Researcher: The target is the omega subunit of bacterial RNA polymerase. The site mixes greasy helical surface with lysines and arginines, so an antibody must cover hydrophobic side chains while accommodating the charges beside them.

The target sequence is: MKFRSRTEITKKIPNKYDAVMAISNRVKMLVDGKRRLIEEFDENYVKIAMEEIASGALEVEITDKEK

The starting antibody Fv is: VH: EVQLVQSGAEVKKPGSSVKVSCKASGGSIYYYLINWVRQAPGQGLEWMGGIFSVLDLTNYAQKFQGRVTITADESTSTAYMELSSLRSEDTAVYFCARMEFALIGAPGIWGQGTMVTVSS VL: QSVLTQPPSASGTPGLRVTISCSGSSSFMGRNDINWYQHLPGTAPKLLIHSNSNRPSGVPDRFSGSKSGTSASLAISGLQSEDEADYYCAALESSNVKTVFGGGTKLTVL

Folding the sequences together gives this model.
């Protein structure tokens, strides 16, 4: 699986704290059995979550901050 | 199975620095938040800071800002915590911990701890 | 001035139930999940409860957690002498990704 650089993540989510929380929330969903939004699989759910965010397959809502 | 193995105990003089290592065996630190937590004798657990290498994020408790430097070397799967200008109150056991994101950011994997004694 | 406040000590009788409280502001407690750690002398902390009430694999079911309003609780039923330890509530503060620990509660089993 080809993995995204931090620059590609921060283009989607400029605030790094929000990016950590978005990744964390998505990893929890994947562990709870939610379906991947990309075709690739990796044992490391952080890599999957980052690819979902960077590709735009996952829409991220930031509620604690101005959008 | 991931384990965090820390460097051995250290005895330091006031005014010096200490650098504690935390090596992940059987896993990666790059994709995880690595926290540093200490406990001084008779005191509670105290968060010092953390590093999330994949996002180039380093975060410090205000109390330690300016004295602590947290780094990581992804090629060796090792995180480091350096504390400078040591004082007797810095005598403590220092832990590293890897955050398990599925546990809502709770550290689930801890190193064994490193005793640092600061004495004249 | 702690963000999370715990009683400094608690005691319980073997076989009975004890609870340990953890208090914070309503905004902090509403925004953040509470985790609980057991800390035995000479060992690393052990995660007992995450996400307010979830028990990781390998933690006995006599440990339970809850959160309501400004307070979270760790309950230990069927108290055993080996439960004598320090107990900490903690949270990952979502706004700044900093970890907050309560002051800890020393549990004595009488």

Modeller: The structures are predicted, and every binding outcome is computed from their interfaces rather than measured. Numbering runs sequentially along each chain. Antibody residues carry HC for heavy chain or LC for light chain, and unprefixed residues are the target's.

Researcher: The first trial is S to K at LC position 95, in CDR-L3, where serine grazes Y17. How does binding shift, if at all?

Modeller: Predicted binding doesn't shift appreciably, so the starting design stays. Lysine also just grazes Y17, suggesting a peripheral position. Elsewhere, HC Y31 gains M50 and HC V54 loses a backbone hydrogen bond to R6.

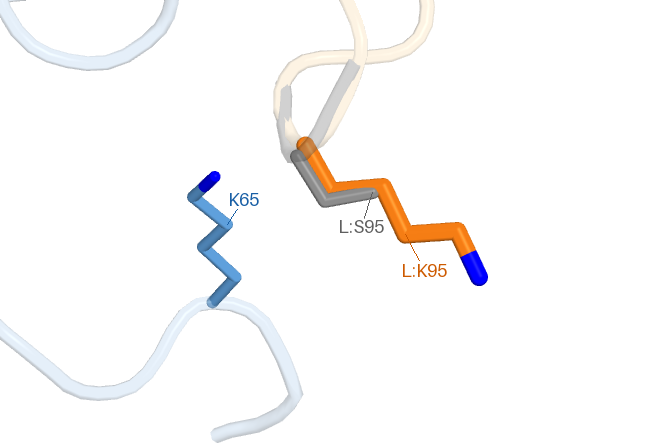
S to K at LC position 95 near K65, with the old side chain gray, the new one orange and target residues blue. The close-ups each come from a single predicted structure, whose polar contacts are dashed; a bond that most other predictions lack is treated as absent in the text.

Researcher: HC L55, in CDR-H2, rests against I9, A19 and V20 and makes a backbone hydrogen bond to K16. Does L to F at position 55 improve binding, or is it a liability?

Modeller: It's a predicted liability. The ring adds R6 and I23, but the K16 bond goes, as do HC S53's bond to R6 and HC Y31's packing. A rigid ring may fit only by displacing its neighbors.

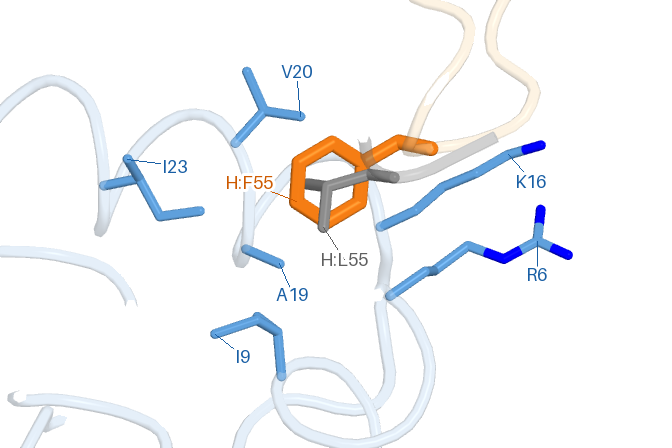
L to F at HC position 55, among R6, I9, K16, A19, V20 and I23.

Researcher: Does L to Q at position 55, replacing that same HC leucine, sacrifice binding strength?

Modeller: Yes, modelled strength is sacrificed, and leucine stays. Glutamine keeps only I9. Its polar amide is probably a poor match for this hydrophobic patch.

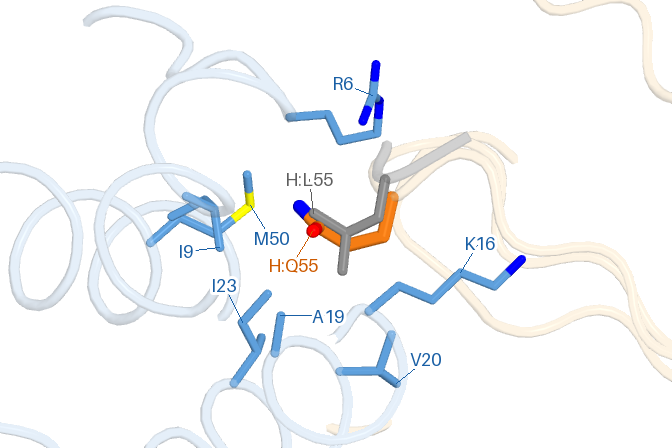
L to Q at HC position 55, with I9, K16, A19 and V20.

Researcher: HC D56 lies against R6 and makes a backbone hydrogen bond to K16. What is the net effect of D to L at position 56?

Modeller: No net effect is predicted, so aspartate stays. Leucine keeps both contacts, although HC L55 loses V20. The negative charge seems dispensable in this design.

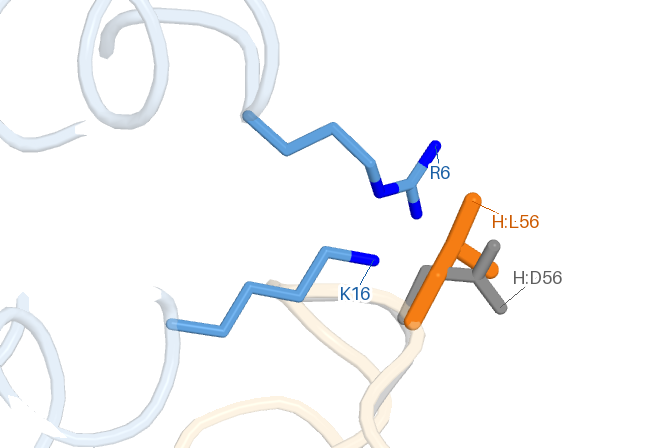
D to L at HC position 56, beside R6 and K16.

Researcher: One trial combines three HC substitutions: S to Y at position 53, L to M at position 55 and L to K at position 57. The serine bonds to R6 through the backbone, HC L55 covers I9, A19 and V20, and HC L57 touches Y17. How does binding shift?

Modeller: Predicted binding shifts sharply downward, and none is kept. No reliable bound arrangement emerges, so there are no new contacts to interpret, and no single substitution can be blamed.

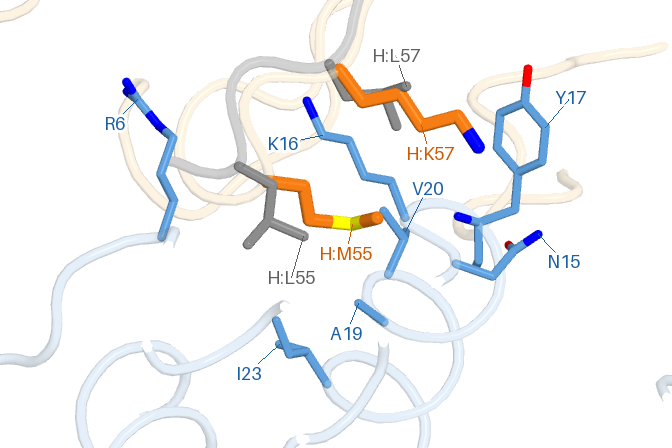
L to M at HC position 55 and L to K at HC position 57, laid onto the earlier pose near K16, Y17 and V20.

Researcher: HC Y32, in CDR-H1, brushes N44. Is Y to I at position 32 an improvement or a liability?

Modeller: Neither; it's predicted to be neutral and isn't kept. Isoleucine has no lasting contact. HC Y31 gains M50, while HC S53 and HC V54 lose their bonds to R6. The tyrosine probably contributes little directly.

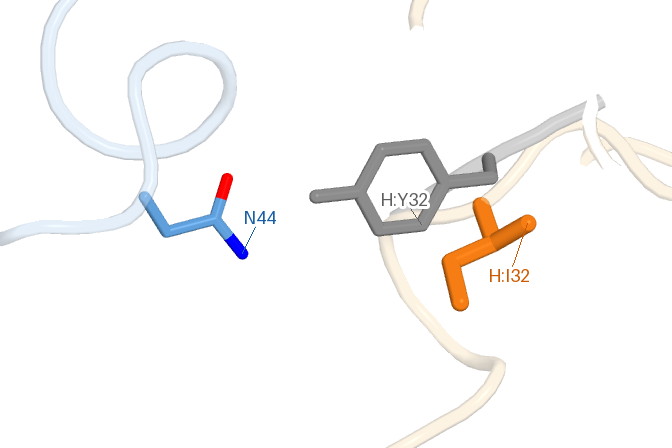
Y to I at HC position 32, near N44.

Researcher: HC N59, in CDR-H2, has only a glancing contact with Y17. Does N to D at position 59 sacrifice strength?

Modeller: Yes, expected strength falls. Aspartate hydrogen-bonds to Y17, but HC L55 loses V20 and LC S94 loses M21. The new bond may not repay the lost packing and the cost of stripping water from a charge.

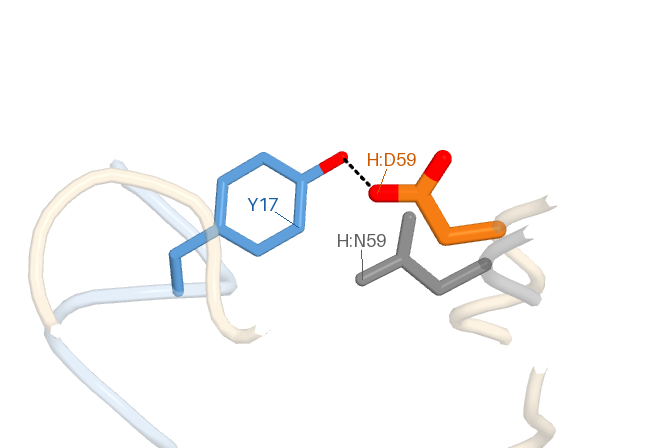
N to D at HC position 59, beside Y17.

Researcher: LC L92, in CDR-L3, lightly touches M21. What is the net effect of L to E at position 92?

Modeller: A large net loss in predicted binding. Glutamate finds no steady partner. HC D56 gains a salt bridge with K16 and HC L57 gains V20, but HC Y31 loses its packing and HC L55 its K16 bond. Such distant changes suggest that leucine helps position the loops.

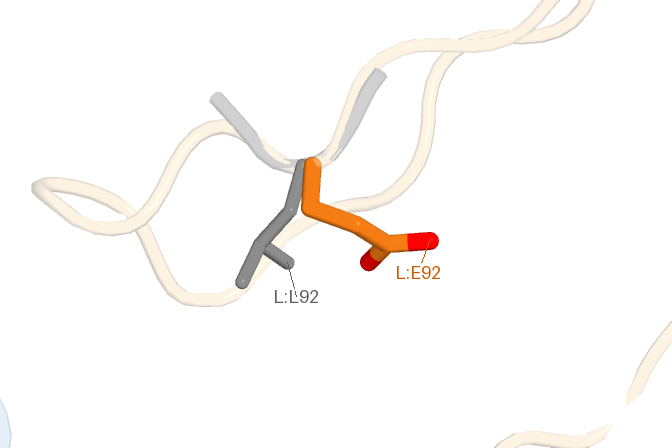
L to E at LC position 92, with the old binder laid onto the new pose and no target residue close enough to draw.

Researcher: LC N96 skims Y17. How does binding shift with N to G at position 96?

Modeller: It shifts downward in the prediction. Glycine still skims Y17, but LC S94 loses M21, perhaps because the loop becomes more flexible.

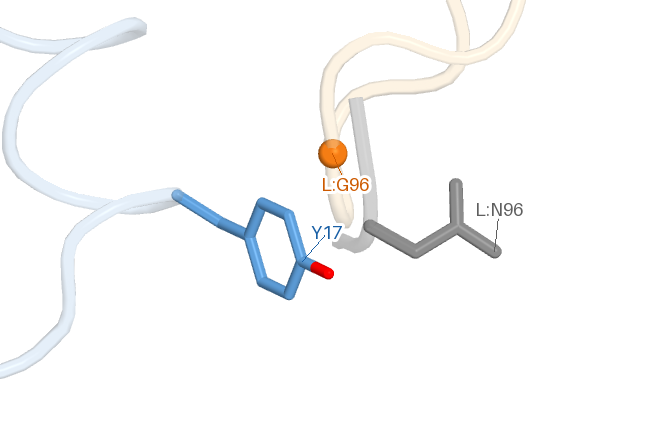
N to G at LC position 96, near Y17.

Researcher: Now take three HC substitutions: Y to L at position 31, Y to S at position 32 and N to V at position 59. HC Y31 presses on V46 and K47, while the others graze N44 and Y17, respectively. Improvement or liability?

Modeller: Neither; the set is computed to be neutral, so the starting design remains the best design so far. Leucine touches F3 and V46, serine nothing steadily, and valine grazes Y17. In CDR-H3, HC F101 gains I23 and HC I104 gains M21. Gains and losses may cancel.

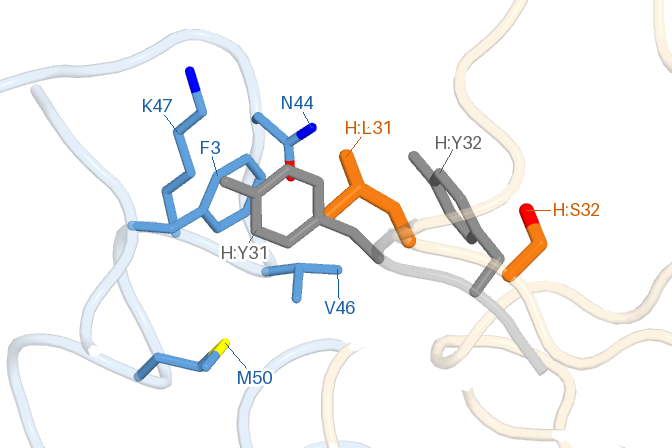
Y to L at HC position 31 and Y to S at HC position 32, with F3, N44, V46 and K47.

Researcher: Does Y to Q at HC position 31 alone, replacing the ring against V46 and K47, sacrifice strength?

Modeller: No, predicted strength improves, and this becomes the best design so far. Glutamine keeps V46 and exchanges K47 for F3. A slender chain with a neutral polar tip may suit this partly polar spot.

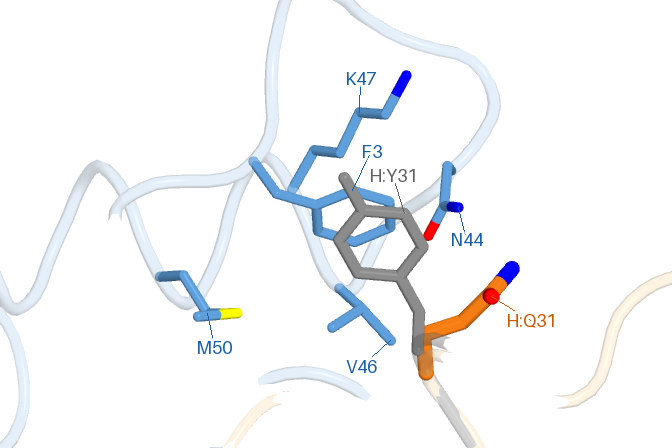
Y to Q at HC position 31, with F3, N44, V46 and K47.

Researcher: With HC Q31 against F3 and V46, what is the net effect of Q to F at position 31?

Modeller: A predicted net loss, so glutamine stays. Phenylalanine keeps both and adds K47, and HC F101 gains I23 and a backbone bond to S24. However, HC L55 loses R6, V20 and I23, so the ring may pull CDR-H2 out of place.

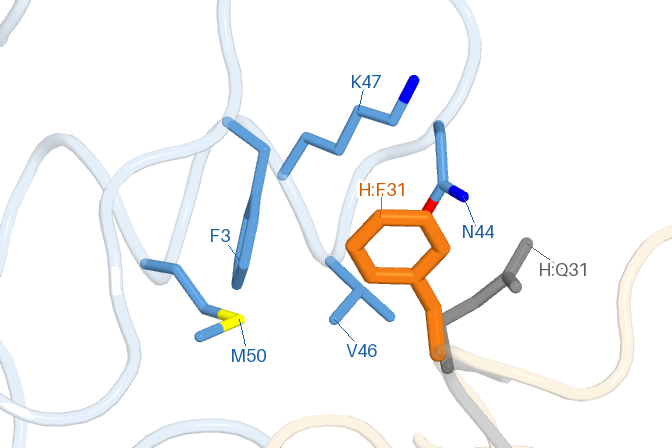
Q to F at HC position 31, with F3, V46 and K47.

Researcher: Another trial combines V to P at HC position 54, S to T at LC position 94 and K to R at LC position 98. The valine contacts F3 and M50 and bonds to R6 through the backbone, the serine touches M21, and the lysine has no steady partner. How does binding shift?

Modeller: Predicted binding shifts upward, and all three enter the best design so far. Proline touches M50, threonine keeps M21, and arginine stays unengaged. LC V97 gains M21, while both HC positions 53 and 54 lose their R6 bonds. Proline may stiffen its loop, or threonine improve packing, but their contributions can't be separated.

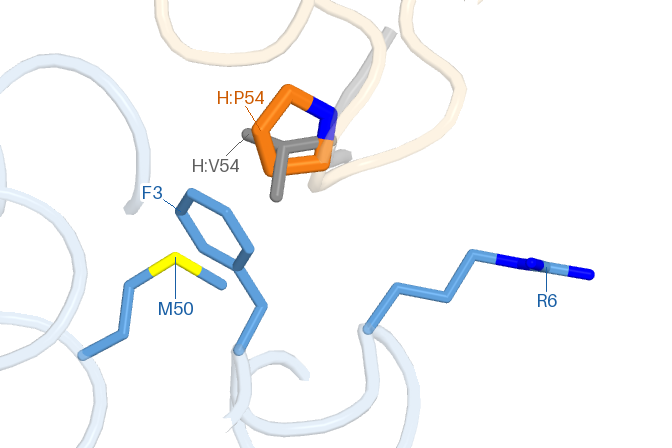
V to P at HC position 54, with F3, R6 and M50.

Researcher: HC Q31 now contacts F3, N44 and V46. Is Q to Y at position 31 an improvement or a liability here?

Modeller: A predicted liability. Tyrosine returns to V46 and K47, HC Y30 loses F3, and HC L55 loses R6 and I23. As with phenylalanine, the ring seems to disturb packing beyond its own position.

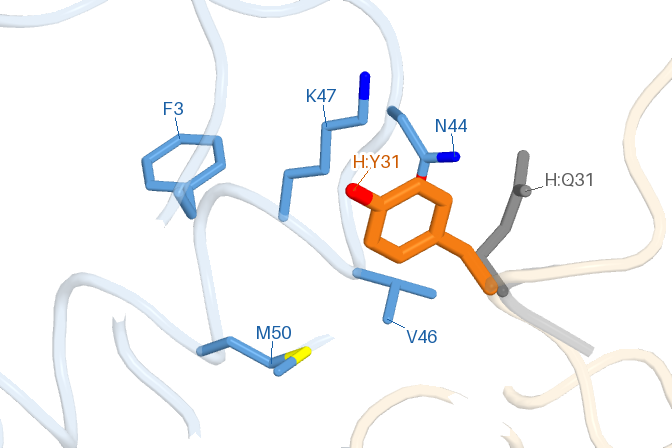
Q to Y at HC position 31, with F3, N44, V46 and K47.

Researcher: Does Q to T at position 31, replacing the same HC glutamine, sacrifice strength?

Modeller: Yes, modelled strength drops. Threonine holds F3 and V46 but misses N44, possibly because it is too short.

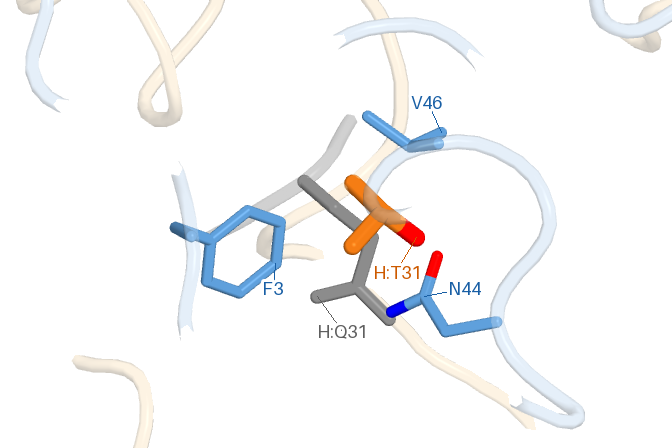
Q to T at HC position 31, with F3, N44 and V46.

Researcher: What is the net effect of replacing that glutamine's contacts through Q to K at HC position 31?

Modeller: A large predicted net loss, so glutamine remains. Lysine retains only N44. Length is apparently not enough, and a positive charge may sit poorly beside F3 and V46, with K47 nearby.

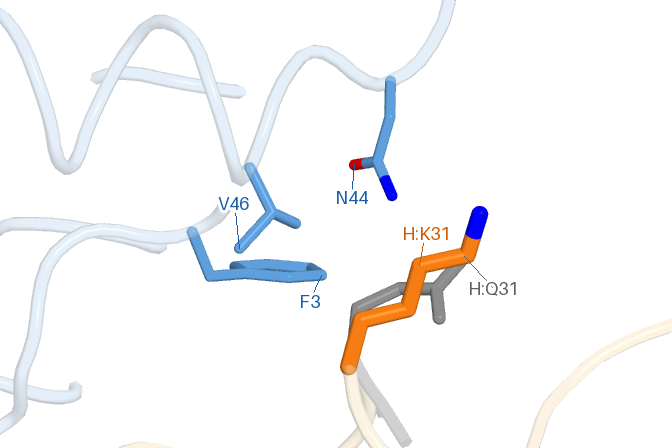
Q to K at HC position 31, with F3, N44 and V46.

Researcher: LC V97, in CDR-L3, nestles against Y17, V20 and M21. How does binding shift with V to G at position 97?

Modeller: It shifts far downward in the prediction, so valine stays. Glycine only brushes Y17, probably leaving a hydrophobic gap. A new salt bridge between LC D33 and K65 doesn't compensate.

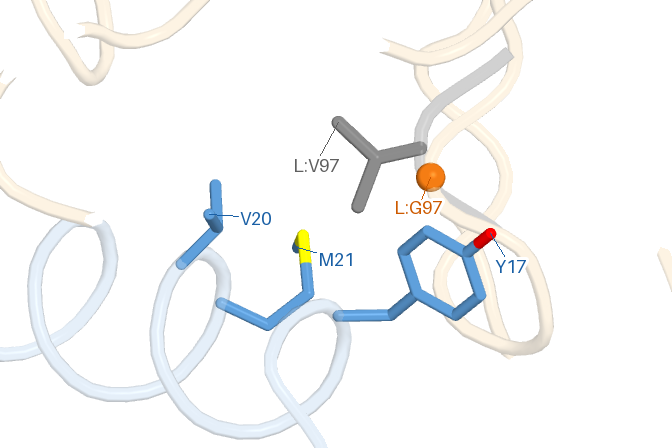
V to G at LC position 97, with Y17, V20 and M21.

Researcher: HC L55 now touches R6, I9, A19, V20 and I23, with its backbone bond to K16. Does L to M at position 55 alone improve binding, or is it a liability?

Modeller: It improves predicted binding and is kept. Methionine gives up A19 and the K16 bond but holds the rest, and HC D56 gains a salt bridge with R6. A flexible hydrophobic chain may settle where a ring or amide cannot. The earlier triple's loss therefore probably reflects its other substitutions or the different background.

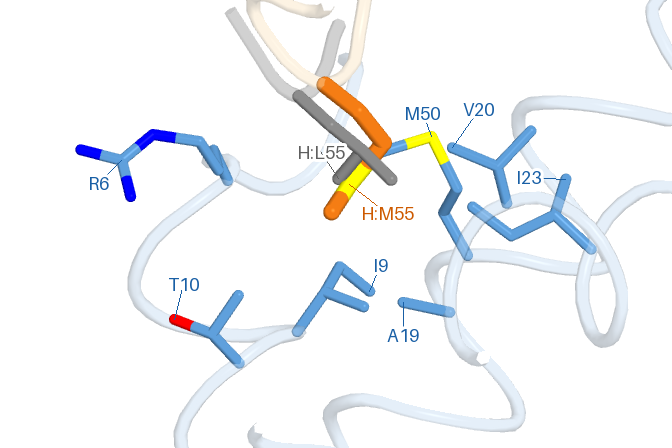
L to M at HC position 55, with R6, I9, A19, V20 and I23.

Researcher: Which design is best overall?

Modeller: This one, carrying HC Q31, HC P54, HC M55, LC T94 and LC R98. Its modelled interface is confident, and its predicted binding is far better than the starting design's.

Its sequence is: VH: EVQLVQSGAEVKKPGSSVKVSCKASGGSIYQYLINWVRQAPGQGLEWMGGIFSPMDLTNYAQKFQGRVTITADESTSTAYMELSSLRSEDTAVYFCARMEFALIGAPGIWGQGTMVTVSS VL: QSVLTQPPSASGTPGLRVTISCSGSSSFMGRNDINWYQHLPGTAPKLLIHSNSNRPSGVPDRFSGSKSGTSASLAISGLQSEDEADYYCAALETSNVRTVFGGGTKLTVL

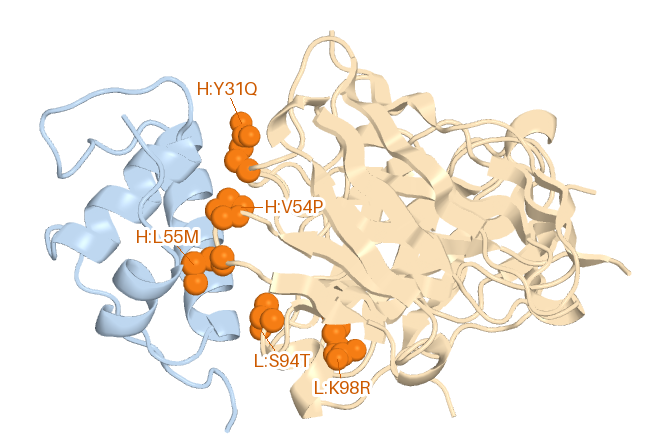
The whole final complex, with the target pale blue, the binder pale orange and side chains that differ from the start as orange spheres.

Researcher: What does this target want from a binder?

Modeller: The predictions favor hydrophobic coverage of its helices: flexible methionine at HC position 55 against I9, V20 and I23, and valine at LC position 97 against Y17, V20 and M21. At HC position 31 they favor neutral glutamine, spanning F3, N44 and V46. HC F52, HC P54, HC L57, HC F101 and HC I104 extend the nonpolar surface, though none was varied alone, and LC L92 and LC T94 flank M21.

They disfavor rings at HC positions 31 and 55, an amide at HC position 55, threonine or lysine at HC position 31, acids at HC position 59 and LC position 92, and glycine at LC positions 96 and 97. A new hydrogen bond or salt bridge is expected to help little if it comes at the cost of the surrounding packing.